The binder covers a surface of mixed helices, strands and loops on a bacterial DUF7723 domain-containing protein. Nonpolar and aromatic side chains lie among charged ones here, and some backbone groups are open to hydrogen bonding.

The target sequence, which may be one domain of the protein: MTDIEKIAEQADMIVNGYAFTKHEDKIRVLYLSKPFHAVMLSIDGEVLETNMNDIELNIVKKYYERNRKYMEDKEYA

The starting design, an 88-residue minibinder: SEMRKIKNVAVALGKAAWLLYYKADQLAEKSGDKKEIREAIAEVKEARKATNELMGQAKELGLEEDRADYKGTIANAEKVLKEKEAEL

Computed backbone of the complex, before any changes:
């Protein structure tokens, strides 16, 4: 199993090729194809560190806002 | 709960669709060795089956935006399968 497959398997979610993974109080986002750009987001979706340009960042922020509900830890028992 | 079911299906669908895309991309790059092409075809078909099952579950749950995101992924995989099967 390739390194990219391992990253994808371990992600909390994948949205259109972007793997979102909780890391402490932050969200690590990795694009799963070349050139494998990344961004670190705060829980609120603010950009903390990235090598993405502004166009890609706006896309990732939109994906995060629409899908962050799938990353929330809620007890429903 | 309903939210837990929705979360599980949405997350599983996104991962399955990505795997389908990845396996289709791998198949598209194969050439020359018919055994390797057949094996890659089988992997794409398996990923397609899983993705289609989750698309059906997502439909039952009303996840229309999630489903729309991955229709193109499925169409691409179908195109690659058709092209590579013709090479055999």
């Amino acid at each position: 199993m390739t390194d990219i497959e391992k990253i994808a398997e371990q992600a909390d979610m994948i949205v259109n090729g972007y793997a979102f993974t909780k890391h402490e109080d932050k969200i690590r986002v990795l694009y799963l194809s070349k050139p494998f750009h990344a961004v670190m987001l705060s829980i609120d979706g603010e950009v903390l560190e990235t090598n993405m340009n502004d166009i890609e960042l706006n896309i990732v922020k939109k994906y995060y806002e629409r899908n962050r509900k799938y990353m929330e830890d809620k007890e429903y028992a | 709960s309903e939210m837990r079911k929705i979360k599980n299906v949405a997350v599983a669908l996104g991962k399955a669709a990505w795997l389908l895309y990845y396996k289709a991309d791998q198949l598209a790059e194969k050439s020359g060795d018919k055994k390797e092409i057949r094996e890659a075809i089988a992997e794409v078909k398996e990923a397609r089956k899983a993705t289609n099952e989750l698309m059906g579950q997502a439909k039952e749950l009303g996840l229309e935006e999630d489903r729309a995101d991955y229709k193109g992924t499925i169409a691409n995989a179908e195109k690659v399968l058709k092209e590579k099967e013709a090479e055999l």

The site takes in a target helix bearing I4, E5 and A8, a strand around I14, a loop at L32, and another helical stretch bearing R66 and Y70. The binder meets it with helices 1 and 3. Both chains have a Y70, so that residue is always named with its chain.

Every structure and effect on binding described here is a computed estimate, presumably reasonable but not measured. Each mutant is made from the running best, initially the starting design, and replaces it only if predicted affinity increases.

## Mutant 1: Y22L

Y22, on binder helix 1, hydrogen bonds to target T2 and rests against I4 and E5. With leucine in its place, predicted affinity decreases. The mutant cannot be placed reliably on the target, so its contacts are unknown. Leucine has neither the hydroxyl nor the reach of tyrosine, and either loss could matter.

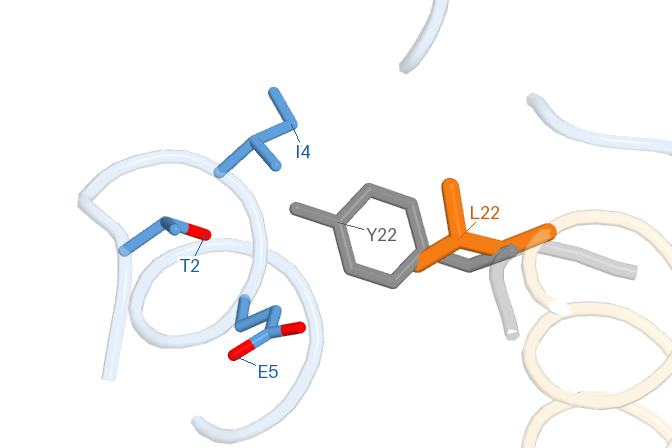
Y22L with target T2, I4 and E5, showing the old side chain in gray, the new one in orange and target residues in blue. These views use one predicted model apiece and draw its polar contacts as dashes; the text counts only contacts that most of the models share.

## Mutant 2: D69S

On binder helix 3, D69 forms a salt bridge with target R66. Substituting serine leaves predicted affinity about the same. The serine only grazes target N16, so the salt bridge disappears with little to replace it. It was probably worth little, as is common for ion pairs that must compete with water.

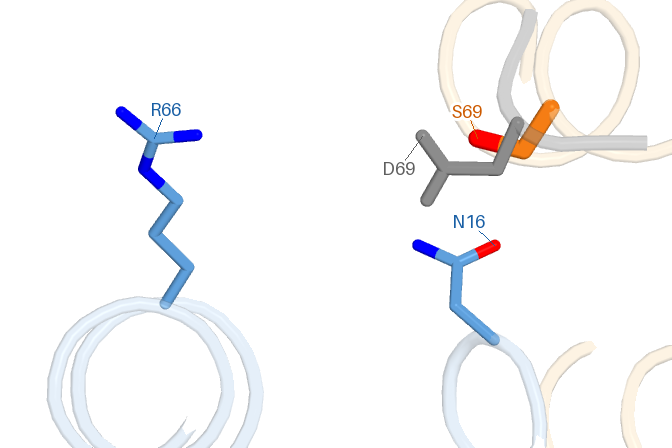
The D69S substitution beside target N16 and R66.

## Mutant 3: K7I

Isoleucine replaces K7, a helix 1 residue that lies against target Y70. Predicted affinity decreases, and the starting design remains the running best. Isoleucine touches the same tyrosine, so the contacts alone do not explain the loss. Lysine's flexible chain or charged tip may suit this spot better than a stiff, branched group.

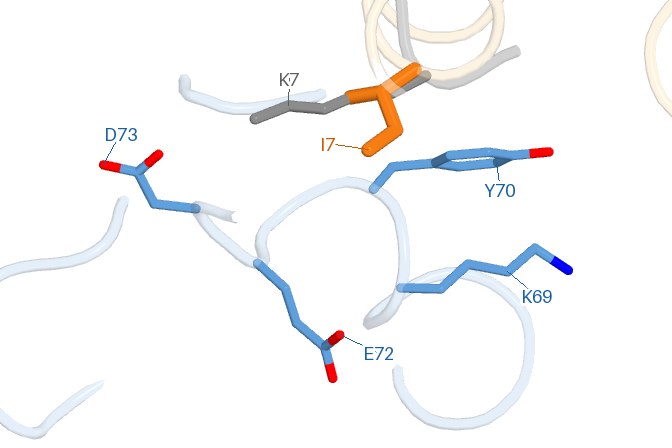
K7I near target K69, Y70, E72 and D73.

## Mutant 4: A10V

One turn along helix 1, A10 also touches target Y70. When it becomes valine, predicted affinity increases, and A10V is carried forward.

V10 still sits against target Y70, and its extra methyl groups probably fill the space beside the ring more fully. Helix 3 adjusts too: binder E65 now leans on target R66 and binder Y70 hydrogen bonds to the backbone of target N16, while binder D66 loses its hydrogen bond to target Y70.

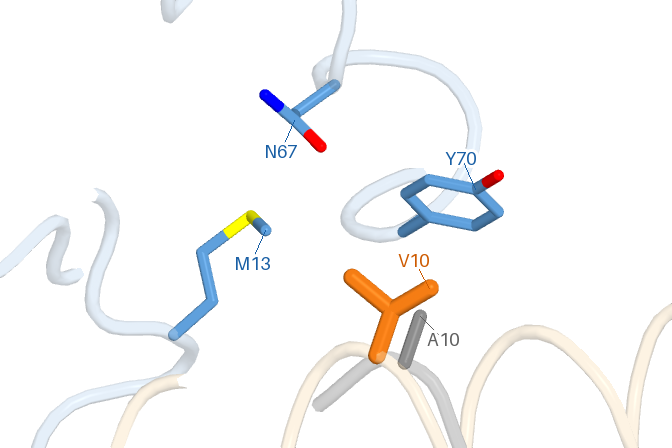
A10V among target M13, N67 and Y70.

## Mutant 5: W18V

W18 on helix 1 spreads its indole ring across target I4, E5, A8, I14 and L32. Reducing it to valine brings a large decrease in predicted affinity. No dependable model of the complex emerges. A likely reason is that valine is far too short to cover this mostly nonpolar patch, where helix, strand and loop meet.

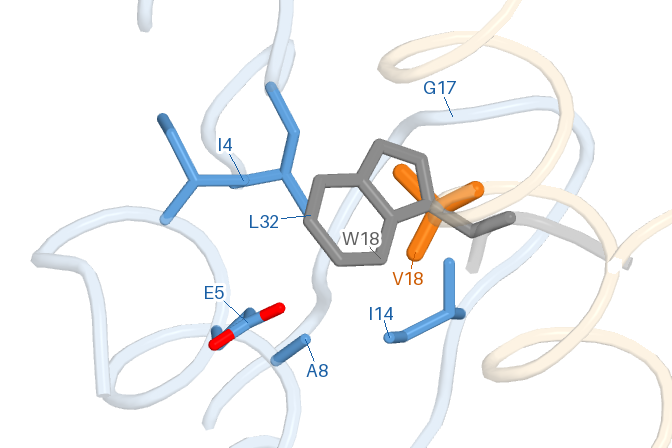
W18V with target I4, E5, A8, I14 and L32.

## Mutant 6: W18F

The same tryptophan, lying between the target's I4 helix and L32 loop, now becomes phenylalanine. Predicted affinity is essentially unchanged, so the running best keeps W18.

F18 retains the packing against target I4, A8, I14 and L32, though not E5. Binder E65 leaves target R66, and binder Y70 loses its hydrogen bond to the backbone of target I14. Set beside the valine result, this suggests that the patch needs a broad aromatic face, which either ring can supply.

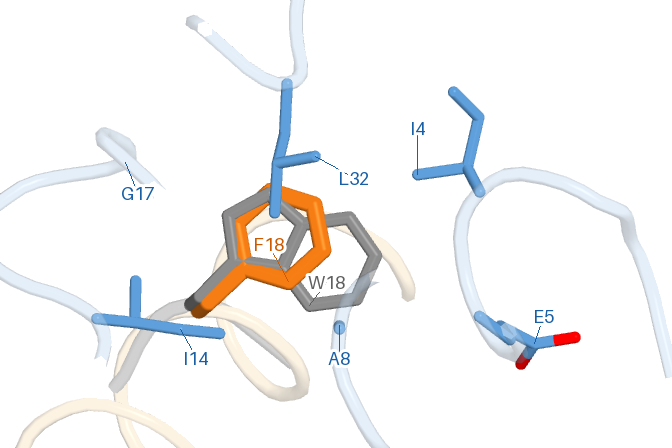
W18F with target I4, E5, A8, I14 and L32.

## Mutant 7: V10G

Glycine at binder position 10 removes the valine side chain that rests on target Y70. Predicted affinity decreases sharply.

G10 scarcely reaches the ring. Binder V11 and D66 pick up contacts with target Y70, but binder I6 loses its own, and binder Y70 no longer bonds to the backbone of target N16. Glycine probably leaves a gap, and its flexibility may also destabilize helix 1.

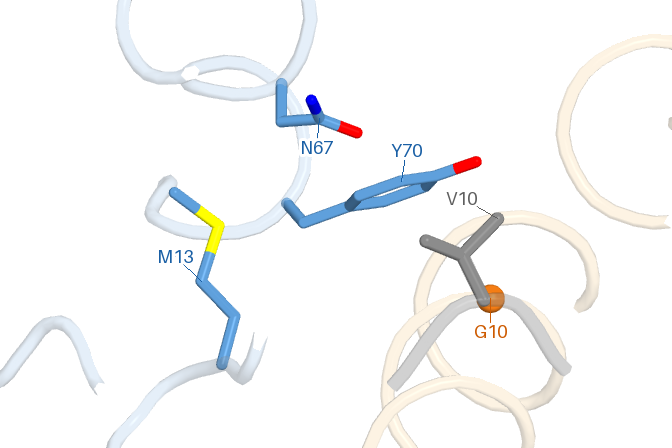
V10G beside target M13, N67 and Y70.

## Mutant 8: I6Y

Early in helix 1, I6 is another residue in contact with target Y70. Changing it to tyrosine produces a large increase in predicted affinity, and I6Y joins A10V in the running best.

Y6 lies against the same target ring, and the new contacts appear around it. Binder M3 meets target K69, binder V11 meets target M13, and binder K7 hydrogen bonds to the backbone of target Y70. Binder Y70 gives up its bond to the backbone of target I14. The benefit may come from a better seating of helix 1 as a whole.

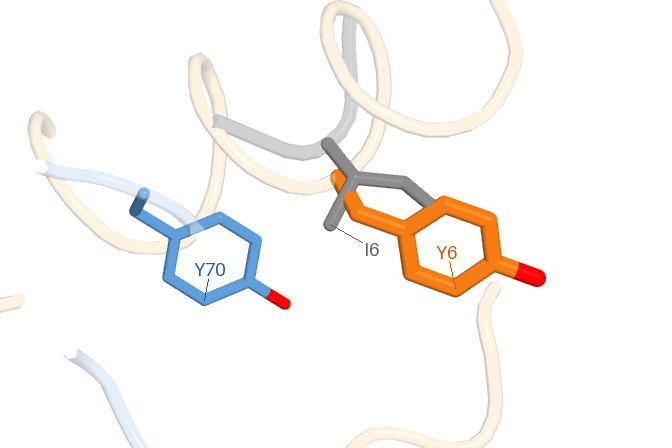
The I6Y substitution next to target Y70.

## Mutant 9: K7I

Binder K7 now both lies along target Y70 and hydrogen bonds to its backbone. With isoleucine substituted in this setting, predicted affinity decreases steeply.

I7 touches target Y70 and Y76, but its side chain cannot donate a hydrogen bond. Binder M3, Y6 and V11 also lose their packing on target K69, Y70 and M13, respectively. The penalty exceeds that in mutant 3, perhaps because more of the interface now depends on the lysine.

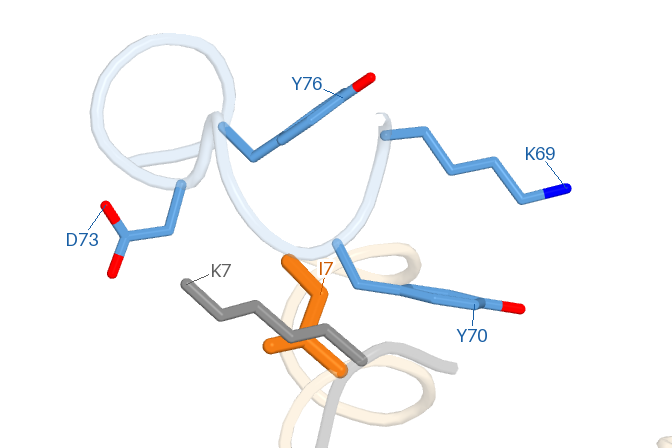
K7I among target K69, Y70, D73 and Y76.

## Mutant 10: D69L

Leucine takes the place of D69, the helix 3 aspartate paired with target R66. Predicted affinity increases, and the running best now carries I6Y, A10V and D69L.

L69 settles against target N16 and Y63, while binder E65 takes over the salt bridge to target R66. Binder Y6 eases away from target Y70. Since serine removed the same charge without benefit, the gain probably comes from leucine's larger nonpolar surface.

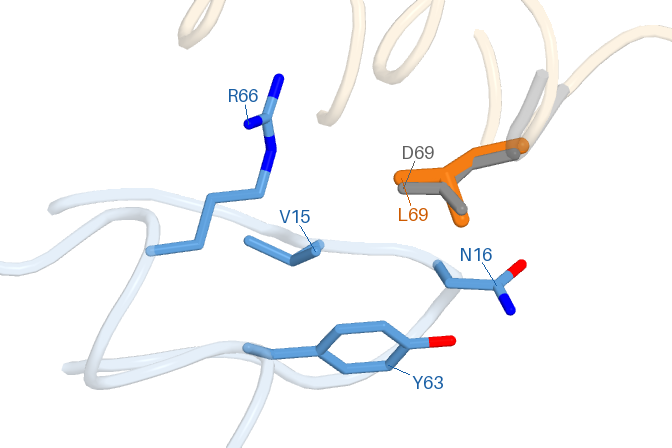
D69L with target V15, N16, Y63 and R66.

## Mutant 11: V10G

Binder V10, still against target Y70, is changed to glycine with Y6 and L69 now present. Again there is a large decrease in predicted affinity.

G10 hardly touches the tyrosine. Binder M3 loses target K69 and Y70, and binder K7 shifts its hydrogen bond from the backbone of target Y70 to that of E72. New contacts from binder V11 and D66 to target Y70 do not compensate. Gains elsewhere apparently cannot replace a side chain at position 10.

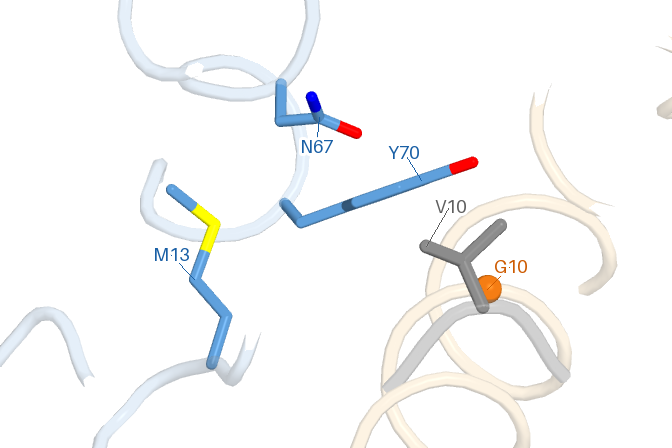
V10G with target M13, N67 and Y70.

## Mutant 12: D66I

In the running best, D66 on helix 3 forms a salt bridge with target R66. Exchanging it for isoleucine decreases predicted affinity.

I66 only brushes target N67. Binder M3 and E65 lose packing on target K69 and R66, and binder K7 loses its backbone bond, although binder R4 pairs with target E75 and binder Y70 regains the backbone of target I14. Unlike D69L, this substitution gives up a charge for almost no local packing, which may explain the different outcome.

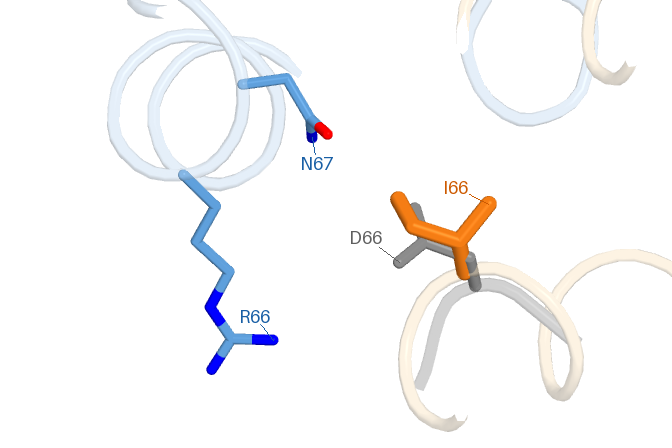
D66I beside target R66 and N67.

## Mutant 13: Y21H

Y21 on helix 1 hydrogen bonds to S33 in a target loop. With histidine here, predicted affinity holds roughly steady, and the substitution is not kept. The shorter ring makes only marginal contact with target S33, suggesting that the hydrogen bond contributes little.

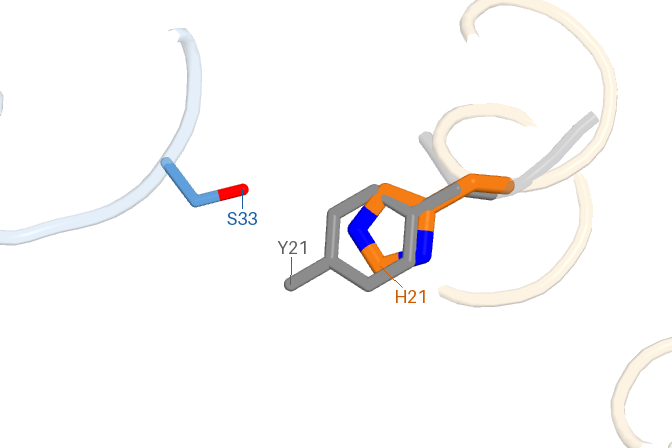
Y21H next to target S33.

## Mutant 14: Y21E

Glutamate offers a different chemistry at binder position 21, replacing the tyrosine bonded to target S33 with a negative charge. There is no appreciable change in predicted affinity. E21 has no consistent partner on the target, and binder M3 slips off target K69. Neither the ring nor the hydroxyl of Y21 seems necessary.

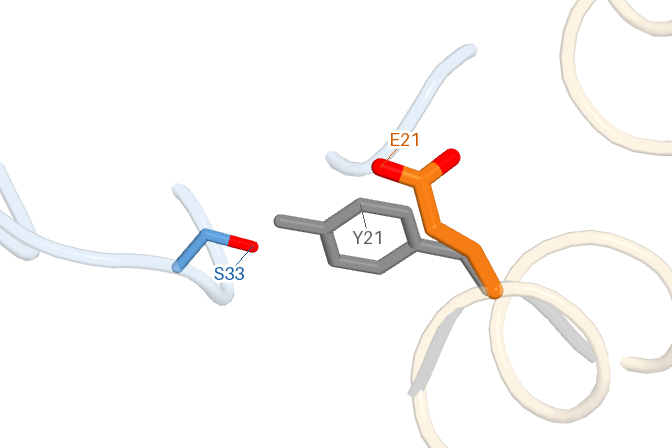
Y21E next to target S33.

## Mutant 15: E65K

E65 on helix 3 lies against target R66 and forms a salt bridge with it. Lysine reverses the charge, and predicted affinity stays about level, so E65 remains.

K65 puts a positive charge close to the target arginine, which would ordinarily be unfavorable. The contacts do not explain this tolerance, though flexible side chains at a surface may have their charges screened by water.

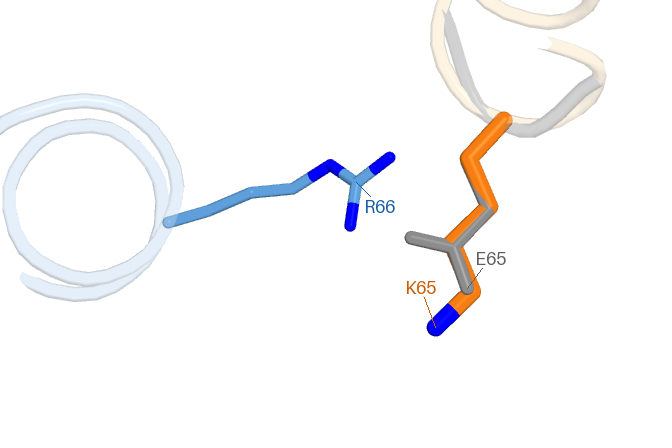
The E65K substitution beside target R66.

## Mutant 16: K7Y

Tyrosine replaces binder K7, which packs along target Y70 and bonds to its backbone. The result is a large decrease in predicted affinity. Y7 keeps the packing but not the hydrogen bond. With both an aliphatic and an aromatic replacement faring worse, the position seems to favor lysine's combination of a slender chain and a charged tip.

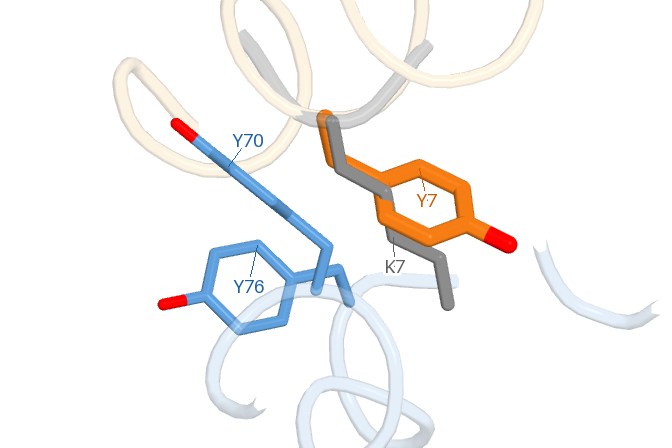
K7Y with target Y70 and Y76.

## Mutant 17: Y6I

Binder Y6, by now only in glancing contact with target Y70, is returned to isoleucine. Predicted affinity is about the same, and the running best keeps Y6.

I6 packs against target Y70, while binder M3 loses target K69 and Y70 and binder K7 loses its backbone bond. That bond alone is therefore unlikely to explain the preference for K7. The contrast with mutant 8 suggests that the value of Y6 depends on context, since its advantage fades once L69 is present.

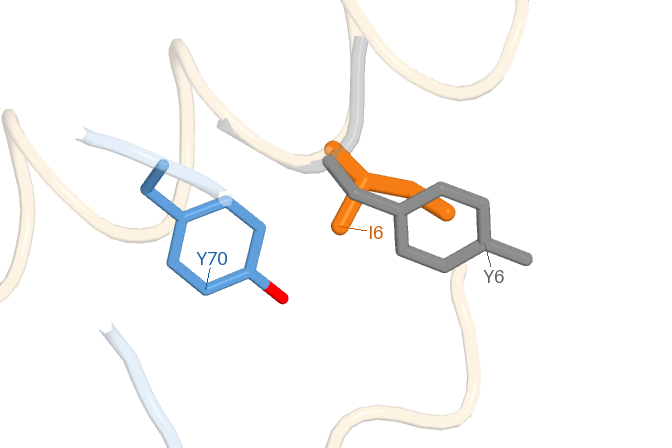
Y6I next to target Y70.

## Mutant 18: K23H

K23, farther along helix 1, makes a salt bridge with target E5. A histidine here leaves predicted affinity much as it was and is not carried forward. H23 just skims target E5, while binder R4 gains a salt bridge with target E75. Either the original pair matters little or the new one offsets its loss.

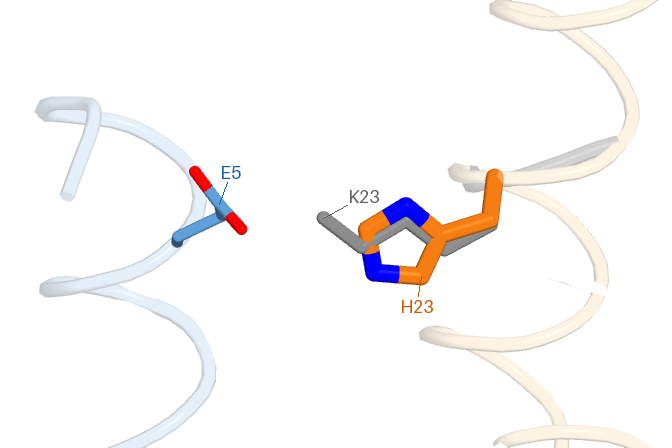
K23H beside target E5.

## Mutant 19: G14I

Binder G14, on helix 1, makes only faint contact with I14 on the target strand. When the glycine becomes isoleucine, predicted affinity decreases greatly, and the mutant has no trustworthy bound arrangement. The helix probably passes too close to the strand to admit a bulky, branched side chain. A residue with little contact may matter because it is small.

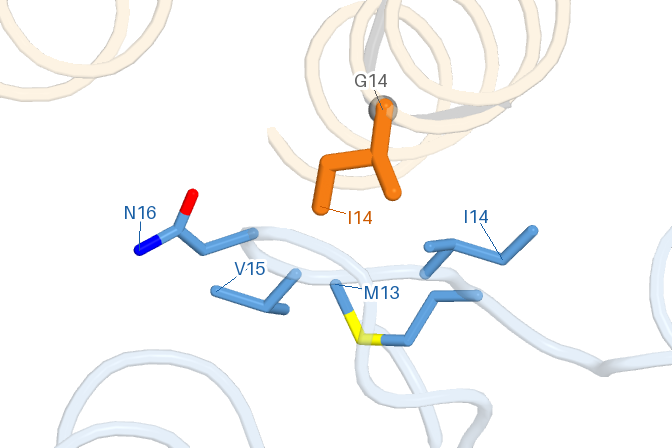
The G14I mutant laid onto the earlier design's pose, with target M13, I14, V15 and N16.

## The overall best and what the target favors

The overall best is mutant 10, which carries I6Y, A10V and D69L. Its predicted affinity is far higher than that of the starting design, and its interface is modelled with confidence.

Its sequence: SEMRKYKNVVVALGKAAWLLYYKADQLAEKSGDKKEIREAIAEVKEARKATNELMGQAKELGLEEDRALYKGTIANAEKVLKEKEAEL

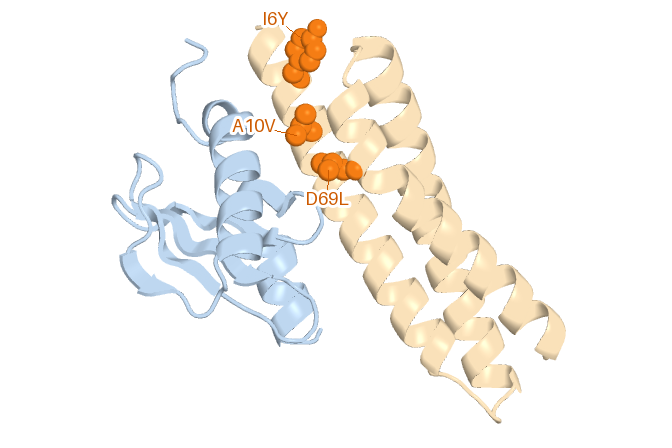
The whole final complex, with the target in pale blue, the binder in pale orange and side chains that differ from the start as orange spheres.

The predictions favor a binder whose helix 1 holds two regions of the target. At the patch formed by target I4, A8, I14 and L32, they call for a large aromatic residue at binder position 18, either tryptophan or phenylalanine, with tyrosine preferred to leucine at 22. Around target Y70, they favor lysine at binder position 7 and valine over alanine or glycine at 10. Tyrosine at 6 helps greatly in one setting and is interchangeable with isoleucine in another.

On helix 3, the predictions favor leucine at 69, against target N16 and Y63, and aspartate over isoleucine at 66, facing target R66. Binder positions 21, 23 and 65 tolerate the substitutions tried, so a modelled hydrogen bond or salt bridge need not mark an important residue. The binder changes to avoid are those expected to cost the most affinity: a small side chain at 18, glycine at 10, isoleucine or tyrosine at 7, and a bulky residue such as isoleucine at 14.